Substitutions in an antibody Fv against a Fusobacterium DUF1934 protein

The starting design is an antibody Fv that sits mainly against the strands of its target, a DUF1934 domain-containing protein from Fusobacterium.

Target: MGGTAIKGNFILKIKDSYNEESFEKLAGEMEGELKEDIENINFFLKNSQNEYSIKLENKELSLIRNSENKLNINLKFNGEKNNFFYKIENFKQNFLVLGEKYSYNIKNKSFEFSYLLLDENHDEINKITITVEQL

Starting design: VH: QVQLVQSGAEVKKPGASVKVSCKAFGYTFIYYIIHWVRQAPGQGLEWVGWIELLFGNSNYAQKFQGRVTMTRDTSISTAYMELSRLRSDDTAVYYCARREPRYRYFGIWGQGTMVTVSS VL: DIQMTQSPSSVSASVGDRVTIACRASESIGNALNWYQQRPGKAPQLLIYAADNLESGVPSRFSGSGSGTDFTLTINSLQPEDFATYYCQQSERYVRTFGGGTKLEIK

Computed backbone of the complex, before any changes:
Amino acid sequence: MGGTAIKGNFILKIKDSYNEESFEKLAGEMEGELKEDIENINFFLKNSQNEYSIKLENKELSLIRNSENKLNINLKFNGEKNNFFYKIENFKQNFLVLGEKYSYNIKNKSFEFSYLLLDENHDEINKITITVEQL
Amino acid sequence: QVQLVQSGAEVKKPGASVKVSCKAFGYTFIYYIIHWVRQAPGQGLEWVGWIELLFGNSNYAQKFQGRVTMTRDTSISTAYMELSRLRSDDTAVYYCARREPRYRYFGIWGQGTMVTVSS
Amino acid sequence: DIQMTQSPSSVSASVGDRVTIACRASESIGNALNWYQQRPGKAPQLLIYAADNLESGVPSRFSGSGSGTDFTLTINSLQPEDFATYYCQQSERYVRTFGGGTKLEIK
């Protein structure tokens, strides 16, 4: 990580548009120029089960999650859909993802982004919001 | 046809663990969320928790935190609930249920698995 | 957690009767209330979602009403197959909670 990283504890929340949500407490680092019109931010967060790398740069976001498998989601926030290739053992499935928005809340010390998860027919499966809050 | 089929009845001693399976048929398993609900004999329904099947993320009712683990095996379209350090008041029928797409209710239920905890 | 209080705990009625079951939430849940029917030895089945929407295949003698904290399930002209236990469930929060159930018995 370049520059001065902030080390500490974080809460990662994953929420769908139908109020299913989960929380994880993670330890790690964040780095970026923290402002409401956020342009870059980088997280490296882990606990005993999961490791996350979240990077916003050039109006694109990458989410990498290492656990039982490696998930790699790449979002553009310009109306363009990306492939998301899901693989675990012998199972494979292709999805489409579409970035919707991202923002940083200075008061709450939280970064948030959202995306659509779509099937091969471009029909919405879910809408996901991920929030990373510095404790 | 769309259905959830659960593993058979279990008899356990206090302090043991149980792992109940829930196999999906007739739909794309990974698109959905599976909830687990239990019902003690002669009692009402109690929510245990849920698992989403893409990331494997889960959330549990507070009373089960630290004793329950929900997992899945996407290659065989099967969700699991494991409950550890069993006690007699864990005796119940355990149901898996699918949250319906774009809704918050449970539209498809497994047949239930009786777990009996006795010394 | 949002507590769901269901009343009565049991009701005795005859075929052809009208029955009303009440469900109250400890805080506002908007219209995020579902009703399930459970026959003895069977899994619950959805009757009504989002307070007043009948699930496909549910007879029109069932109806739901209410919003906020107070909700009602009404069964008009009871049939023999309606003798079962009924549960309300809030789905406003990810932690789902159920009412204690109402057992509907033949008088």
């Amino acid at each position: 990580m370049g520059g001065t990283a902030i080390k500490g504890n974080f809460i990662l929340k994953i929420k769908d548009s139908y109020n299913e949500e989960s929380f994880e407490k993670l330890a790690g680092e964040m780095e970026g120029e923290l402002k409401e019109d956020i342009e870059n931010i980088n997280f490296f967060l882990k606990n005993s089960q999961n490791e996350y790398s979240i990077k916003l740069e050039n109006k694109e976001l990458s989410l990498i999650r290492n656990s039982e498998n490696k998930l790699n989601i790449n979002l553009k926030f310009n109306g363009e859909k990306n492939n998301f290739f899901y693989k675990i053992e012998n199972f494979k499935q292709n999805f489409l993802v579409l970035g919707e928005k991202y923002s940083y809340n200075i008061k709450n010390k939280s970064f948030e982004f959202s995306y659509l998860l779509l099937d091969e027919n471009h029909d919405e499966i879910n809408k996901i919001t991920i929030t990373v809050e510095q404790l | 046809q769309v259905q959830l089929v659960q593993s058979g009845a279990e008899v356990k001693k206090p302090g043991a663990s149980v792992k109940v399976s829930c196999k999906a048929f007739g739909y794309t398993f990974i698109y959905y969320i599976i909830h687990w609900v239990r019902q003690a004999p002669g009692q009402g329904l109690e929510w245990v928790g849920w698992i989403e099947l893409l990331f494997g993320n889960s959330n549990y009712a507070q009373k089960f935190q630290g004793r329950v683990t929900m997992t899945r095996d996407t290659s065989i379209s099967t969700a699991y609930m494991e409950l550890s350090r069993l006690r007699s008041d864990d005796t119940a029928v355990y149901y898996c249920a699918r949250r319906e797409p774009r809704y918050r209710y449970f539209g498809i239920w497994g047949q239930g698995t009786m777990v009996t905890v006795s010394s | 957690d949002i507590q769901m209080t269901q009343s009565p705990s049991s009701v005795s009625a005859s075929v052809g009767d009208r029955v009303t079951i009440a469900c109250r939430a400890s805080e506002s849940i908007g219209n995020a209330l579902n009703w399930y029917q459970q026959r003895p030895g069977k899994a619950p089945q959805l009757l009504i979602y989002a307070a007043d929407n009948l699930e496909s295949g549910v007879p029109s003698r069932f109806s739901g009403s209410g919003s906020g904290t107070d909700f009602t399930l009404t069964i008009n002209s009871l049939q023999p197959e309606d003798f079962a236990t009924y549960y309300c469930q809030q789905s406003e929060r990810y932690v789902r909670t159920f009412g204690g159930g109402t057992k509907l018995e033949i008088k």

H: and L: mark the antibody's heavy and light chains, each numbered sequentially; unprefixed residues are the target's. CDR-H1 and CDR-H2 cover a hydrophobic patch that includes L71, Y86, F91 and F95, while CDR-H3 and CDR-L3 meet the acidic stretch from D16 to E21. All structures and binding outcomes here are predictions, and experiments might disagree. Each step modifies the baseline, the best design so far.

1. H:I33 rests against E20, while H:R99 forms salt bridges with D16 and E20 and touches Y18. Can H:I33Y/H:R99K out-bind the starting design? Result: No, it is predicted to fall far short. With no reliable placement for the variant, contacts cannot explain the loss. Tyrosine may crowd E20, or the shorter lysine may fail to span both acids.

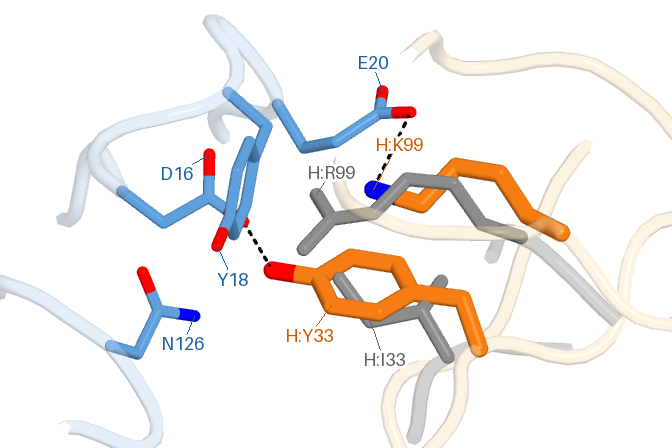
H:I33Y/H:R99K near D16, Y18 and E20, with old side chains gray, new ones orange and target residues blue. Each close-up shows one of several predicted models, with close polar atoms joined by dashes; the description keeps to bonds found in a majority of the models.

2. The backbone of L:E92 hydrogen-bonds to N19, and L:Y94 lies against E21 and F23. Does L:E92R/L:Y94N bind better or worse than the baseline? Result: Neither; predicted binding is about the same, and the baseline stays. L:R92 finds no lasting partner, L:N94 touches E20 and E21, and H:R104 gains a hydrogen bond to the Y18 backbone. Gains and losses may cancel.

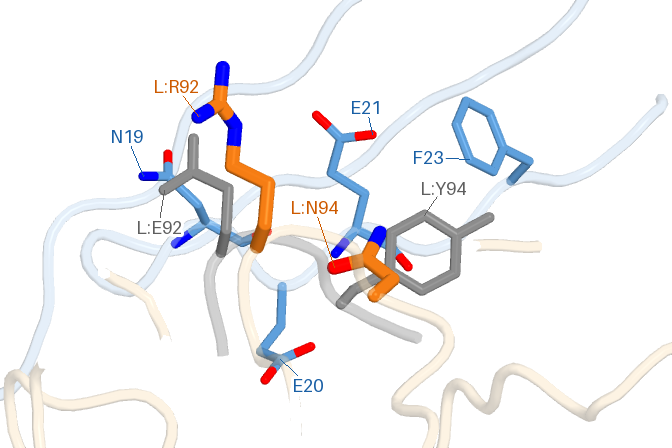
L:E92R/L:Y94N beside N19, E20, E21 and F23.

3. H:F55 nestles among I14, L63, R65, L71 and I73, with a backbone hydrogen bond to R65; H:R99 pairs with D16 and E20. Does binding get worse or better with H:F55N/H:R99K? Result: Much worse, by prediction. No dependable bound structure emerges. Small, polar asparagine probably suits the hydrophobic patch poorly, though the lysine could also be responsible.

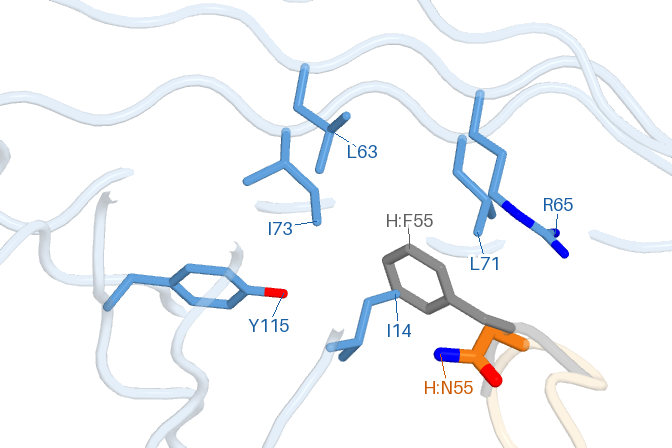
H:F55N laid onto the earlier design's pose, among I14, L63, R65, L71 and I73.

4. H:N59 hydrogen-bonds to the E21 backbone, and H:Y103 grazes Y18. Can H:N59R/H:Y103L bind more tightly than the baseline? Result: No, computed binding is far weaker. The variant's placement is uncertain, and so is the cause. Despite the nearby acids, arginine may be too long to replace asparagine's short-range hydrogen bond.

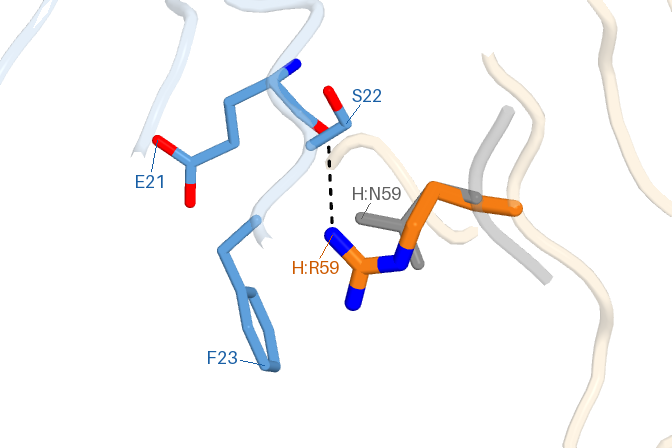
H:N59R beside E21, S22 and F23.

5. H:F55 occupies the patch around I14 and L71, and L:Y94 leans on E21 and F23. Is H:F55M/L:Y94Q a better or worse binder than the baseline? Result: Better; predicted binding improves greatly, and this becomes the baseline. H:M55 keeps I14, R65, L71 and the backbone hydrogen bond, giving up L63 and I73. L:Q94 touches E20 and E21 and hydrogen-bonds to the E21 backbone. That new bond, an easier fit for flexible methionine, or both may explain the gain.

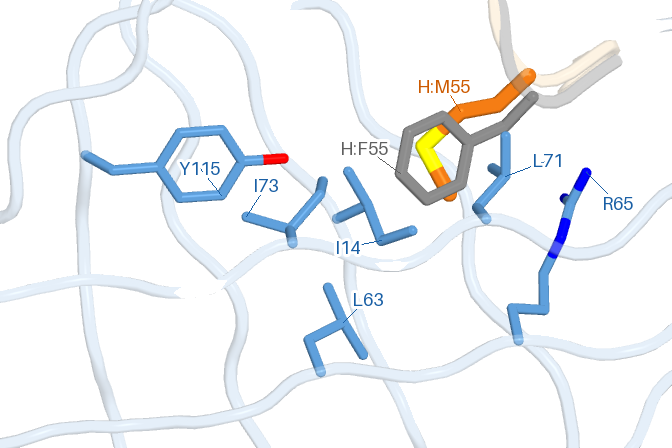
H:F55M among I14, L63, R65, L71 and I73.

6. H:I30 contacts Y86, F91 and F95, while H:R99 bridges D16 and E20. Which way does binding move with H:I30V/H:R99K? Result: Sharply down, in the prediction. H:V30 loses Y86, and H:K99 touches E20 but makes neither salt bridge. The lost bridges are the likelier cause: lysine keeps the charge but lacks arginine's broad guanidinium group, which can engage two acids at once.

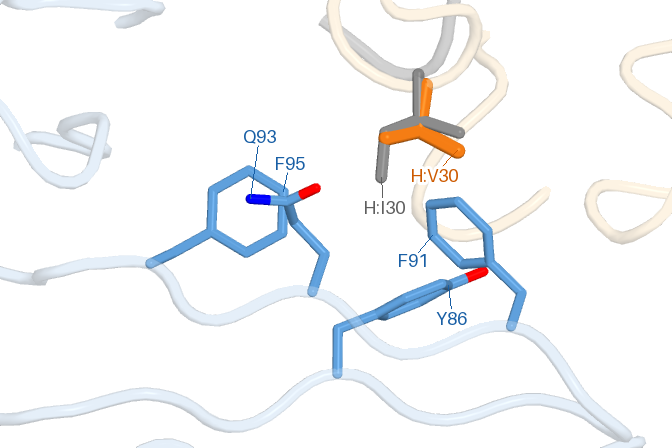
H:I30V near Y86, F91 and F95.

7. H:I30 sits against Y86, F91 and F95, and L:R96 forms a salt bridge with E20. Can H:I30M/L:R96E beat the baseline? Result: No, its modelled binding falls far short. The antibody sits differently, with H:M30 only brushing Y18, I125 and N126, and L:E96 making no stable contact. Repulsion between the new glutamate and E20 plausibly drives the shift.

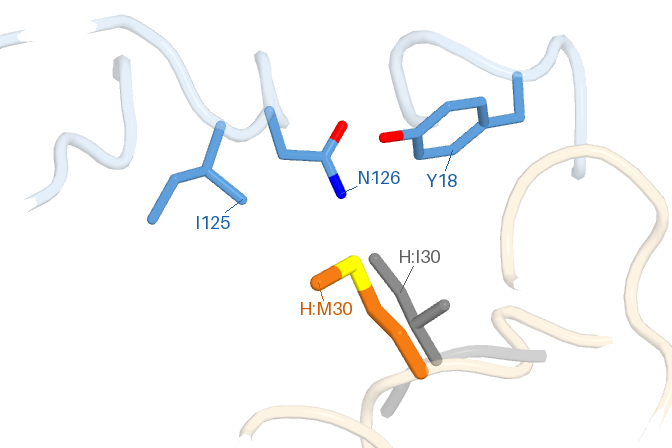
H:I30M near Y18, I125 and N126, with the old binder laid onto the new pose.

8. H:N57 lightly touches I14, S22 and R65, and H:R104 lies against Y18. Does H:N57I/H:R104F bind better or worse than the baseline? Result: Worse; predicted binding drops steeply. There is no trustworthy pose to interpret. Both sites may prefer polar side chains, and losing a positive charge near the acidic stretch could be costly.

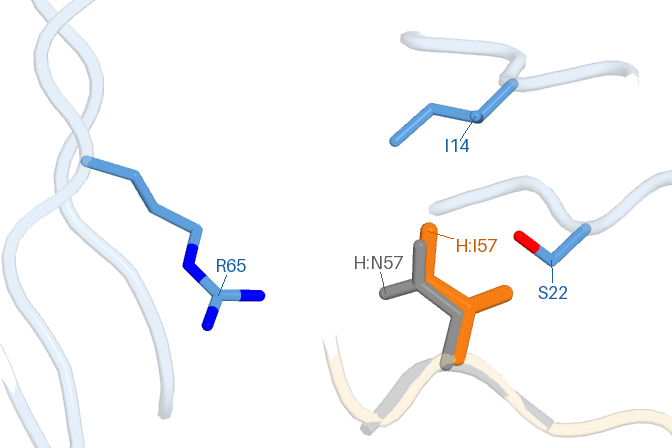
H:N57I laid onto the earlier design's pose, beside I14, S22 and R65.

9. H:W50 spans E20, E21 and S22, while H:M55 contacts I14, R65 and L71. Does binding weaken or strengthen with H:W50D/H:M55Q? Result: It is expected to weaken greatly. The variant has no well-defined placement. Aspartate would replace a broad ring with a negative charge beside two glutamates, and glutamine would bring polarity to the hydrophobic patch; either could hurt.

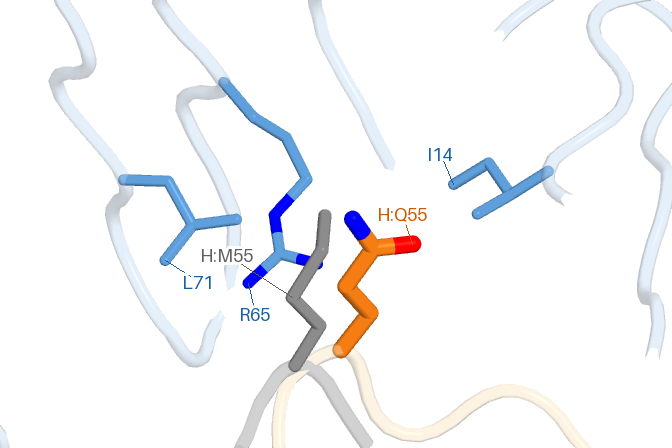
H:M55Q near I14, R65 and L71.

10. H:P101 has no persistent target contact, while L:Q94 touches E20 and hydrogen-bonds to the E21 backbone. Can H:P101I/L:Q94D out-bind the baseline? Result: No, it is predicted to trail by a wide margin. Its contacts cannot be assigned reliably. Aspartate may repel E20 and E21, and removing proline may loosen CDR-H3.

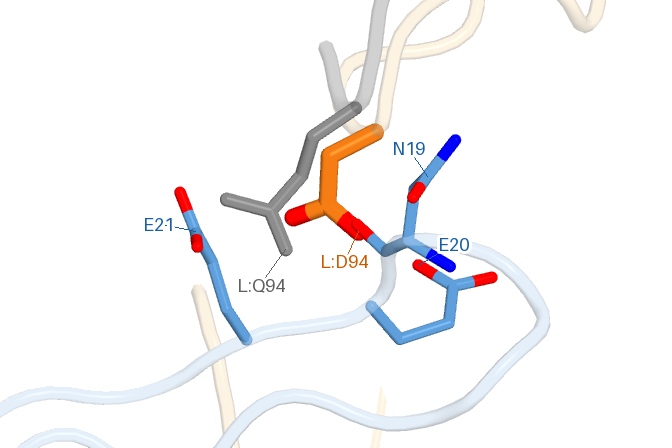
L:Q94D beside N19, E20 and E21.

11. H:N57 skims I14, S22 and R65, and H:Y103 just reaches Y18. Is H:N57D/H:Y103F better or worse than the baseline? Result: Neither; computed binding is about level, so the baseline stands. H:D57 forms a salt bridge with R65, H:F103 still grazes Y18, and H:R102 gains a hydrogen bond to the E124 backbone. The cost of stripping water from charged groups may offset these bonds.

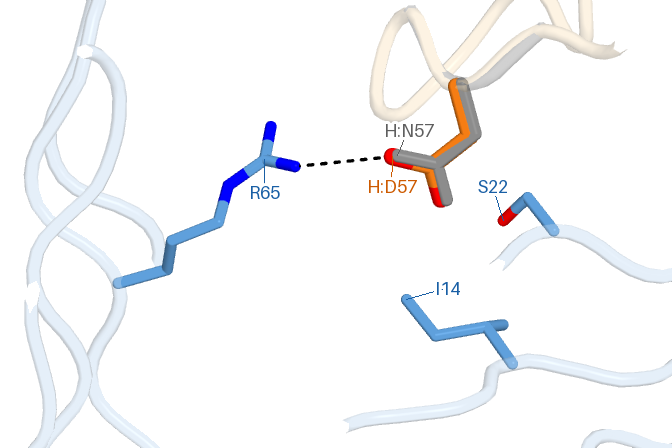
H:N57D beside I14, S22 and R65.

12. H:I30 meets Y86, F91 and F95, and H:R102 rests on Y18. Does binding get worse or better with H:I30V/H:R102K? Result: Better, by prediction, and both substitutions join the baseline. H:V30 keeps only F91, and H:K102 hardly reaches Y18. Elsewhere, H:L54 trades F84 for L117 and H:N57 gains a hydrogen bond to S22, while H:H35 loses its bond to E20 and H:M55 its packing against R65. The contacts offer no clear explanation, though the loops may settle more comfortably. Valine's presence here further implicates H:R99K in step 6.

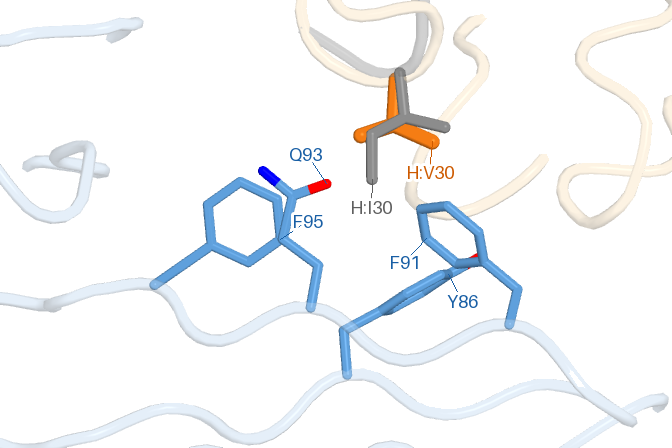
H:I30V with Y86, F91, Q93 and F95.

13. H:Y31 lies against F95 and I125, and L:Q94 hydrogen-bonds to the E21 backbone. Can H:Y31I/L:Q94Y surpass the baseline? Result: No, predicted binding is far weaker. H:I31 retains both neighbours, while L:Y94 touches E21 without the hydrogen bond. The H:L54 contact with L117 and the H:N57 bond to S22 also disappear, although H:H35 regains its bond to E20. Losing glutamine's bond may matter, as may losing the ring of H:Y31.

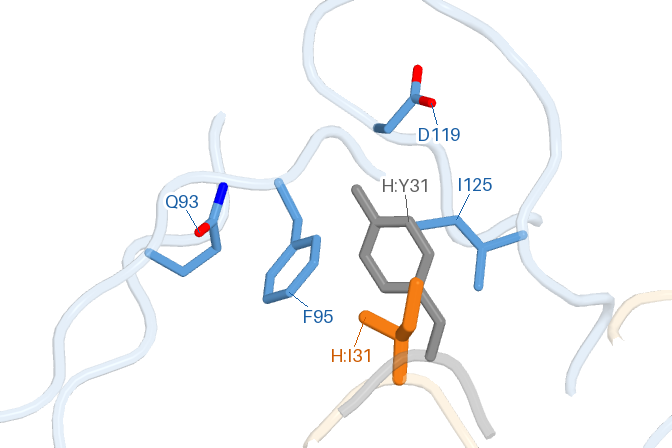
H:Y31I near F95, D119 and I125.

14. H:Y31 contacts F95 and I125, and H:M55 sits against I14 and L71. Does H:Y31I/H:M55F bind better or worse than the baseline? Result: Worse; modelled binding drops heavily. H:I31 keeps the same partners and H:F55 adds packing against R65 and I73, but H:L54 again loses L117. More contact at one site evidently need not help. H:Y31I, shared with step 13, is a suspect, but each step also reverses a substitution from step 5.

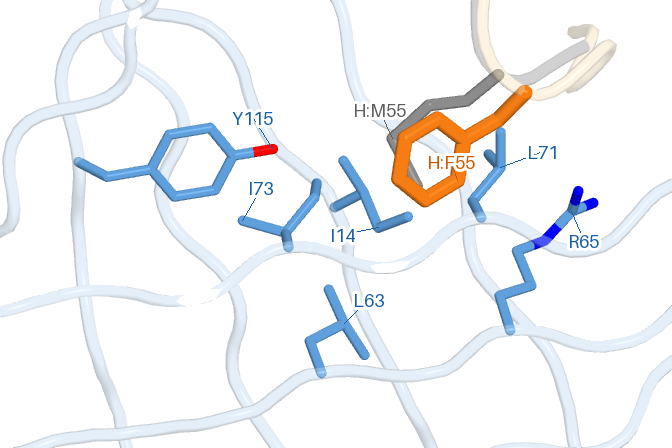
H:M55F among I14, R65, L71 and I73.

The best design comes from step 12. It carries H:I30V/H:F55M/H:R102K/L:Y94Q and is predicted to bind far better than the start, with a confidently modelled interface.

Final design: VH: QVQLVQSGAEVKKPGASVKVSCKAFGYTFVYYIIHWVRQAPGQGLEWVGWIELLMGNSNYAQKFQGRVTMTRDTSISTAYMELSRLRSDDTAVYYCARREPKYRYFGIWGQGTMVTVSS VL: DIQMTQSPSSVSASVGDRVTIACRASESIGNALNWYQQRPGKAPQLLIYAADNLESGVPSRFSGSGSGTDFTLTINSLQPEDFATYYCQQSERQVRTFGGGTKLEIK

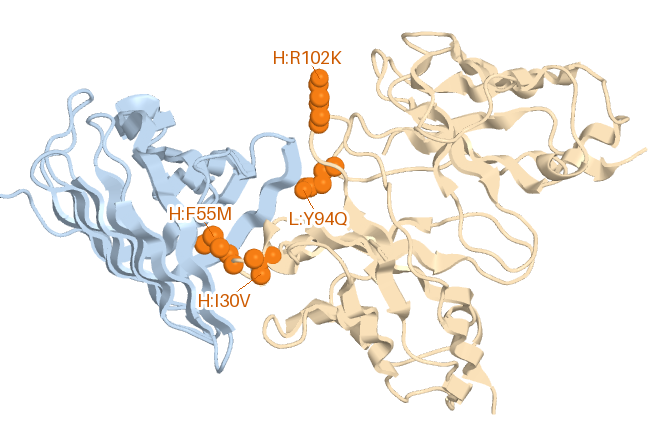
The final complex, with the target pale blue, the binder pale orange and side chains that differ from the start as orange spheres.

What does this target want from a binder? The predictions favor arginines facing the acidic stretch: H:R99 pairs with D16 and E20, and H:R104 and L:R96 also pair with E20. Alongside them, H:W50 supplies a broad ring, and the neutral amides H:N59 and L:Q94 hydrogen-bond to the E21 backbone. On the hydrophobic patch, the favored combination is small H:V30 against F91, aromatic H:Y31 and aliphatic H:L54 around F95, and flexible H:M55 against I14 and L71. Polar H:N57 reaches S22, and framework H:R72 engages E68 and Y86.

The predictions disfavor variants with lysine in place of H:R99, acids near E20 and E21, polar amides in place of H:M55, or isoleucine in place of H:Y31. Because the substitutions come in pairs, each single-position preference remains an inference.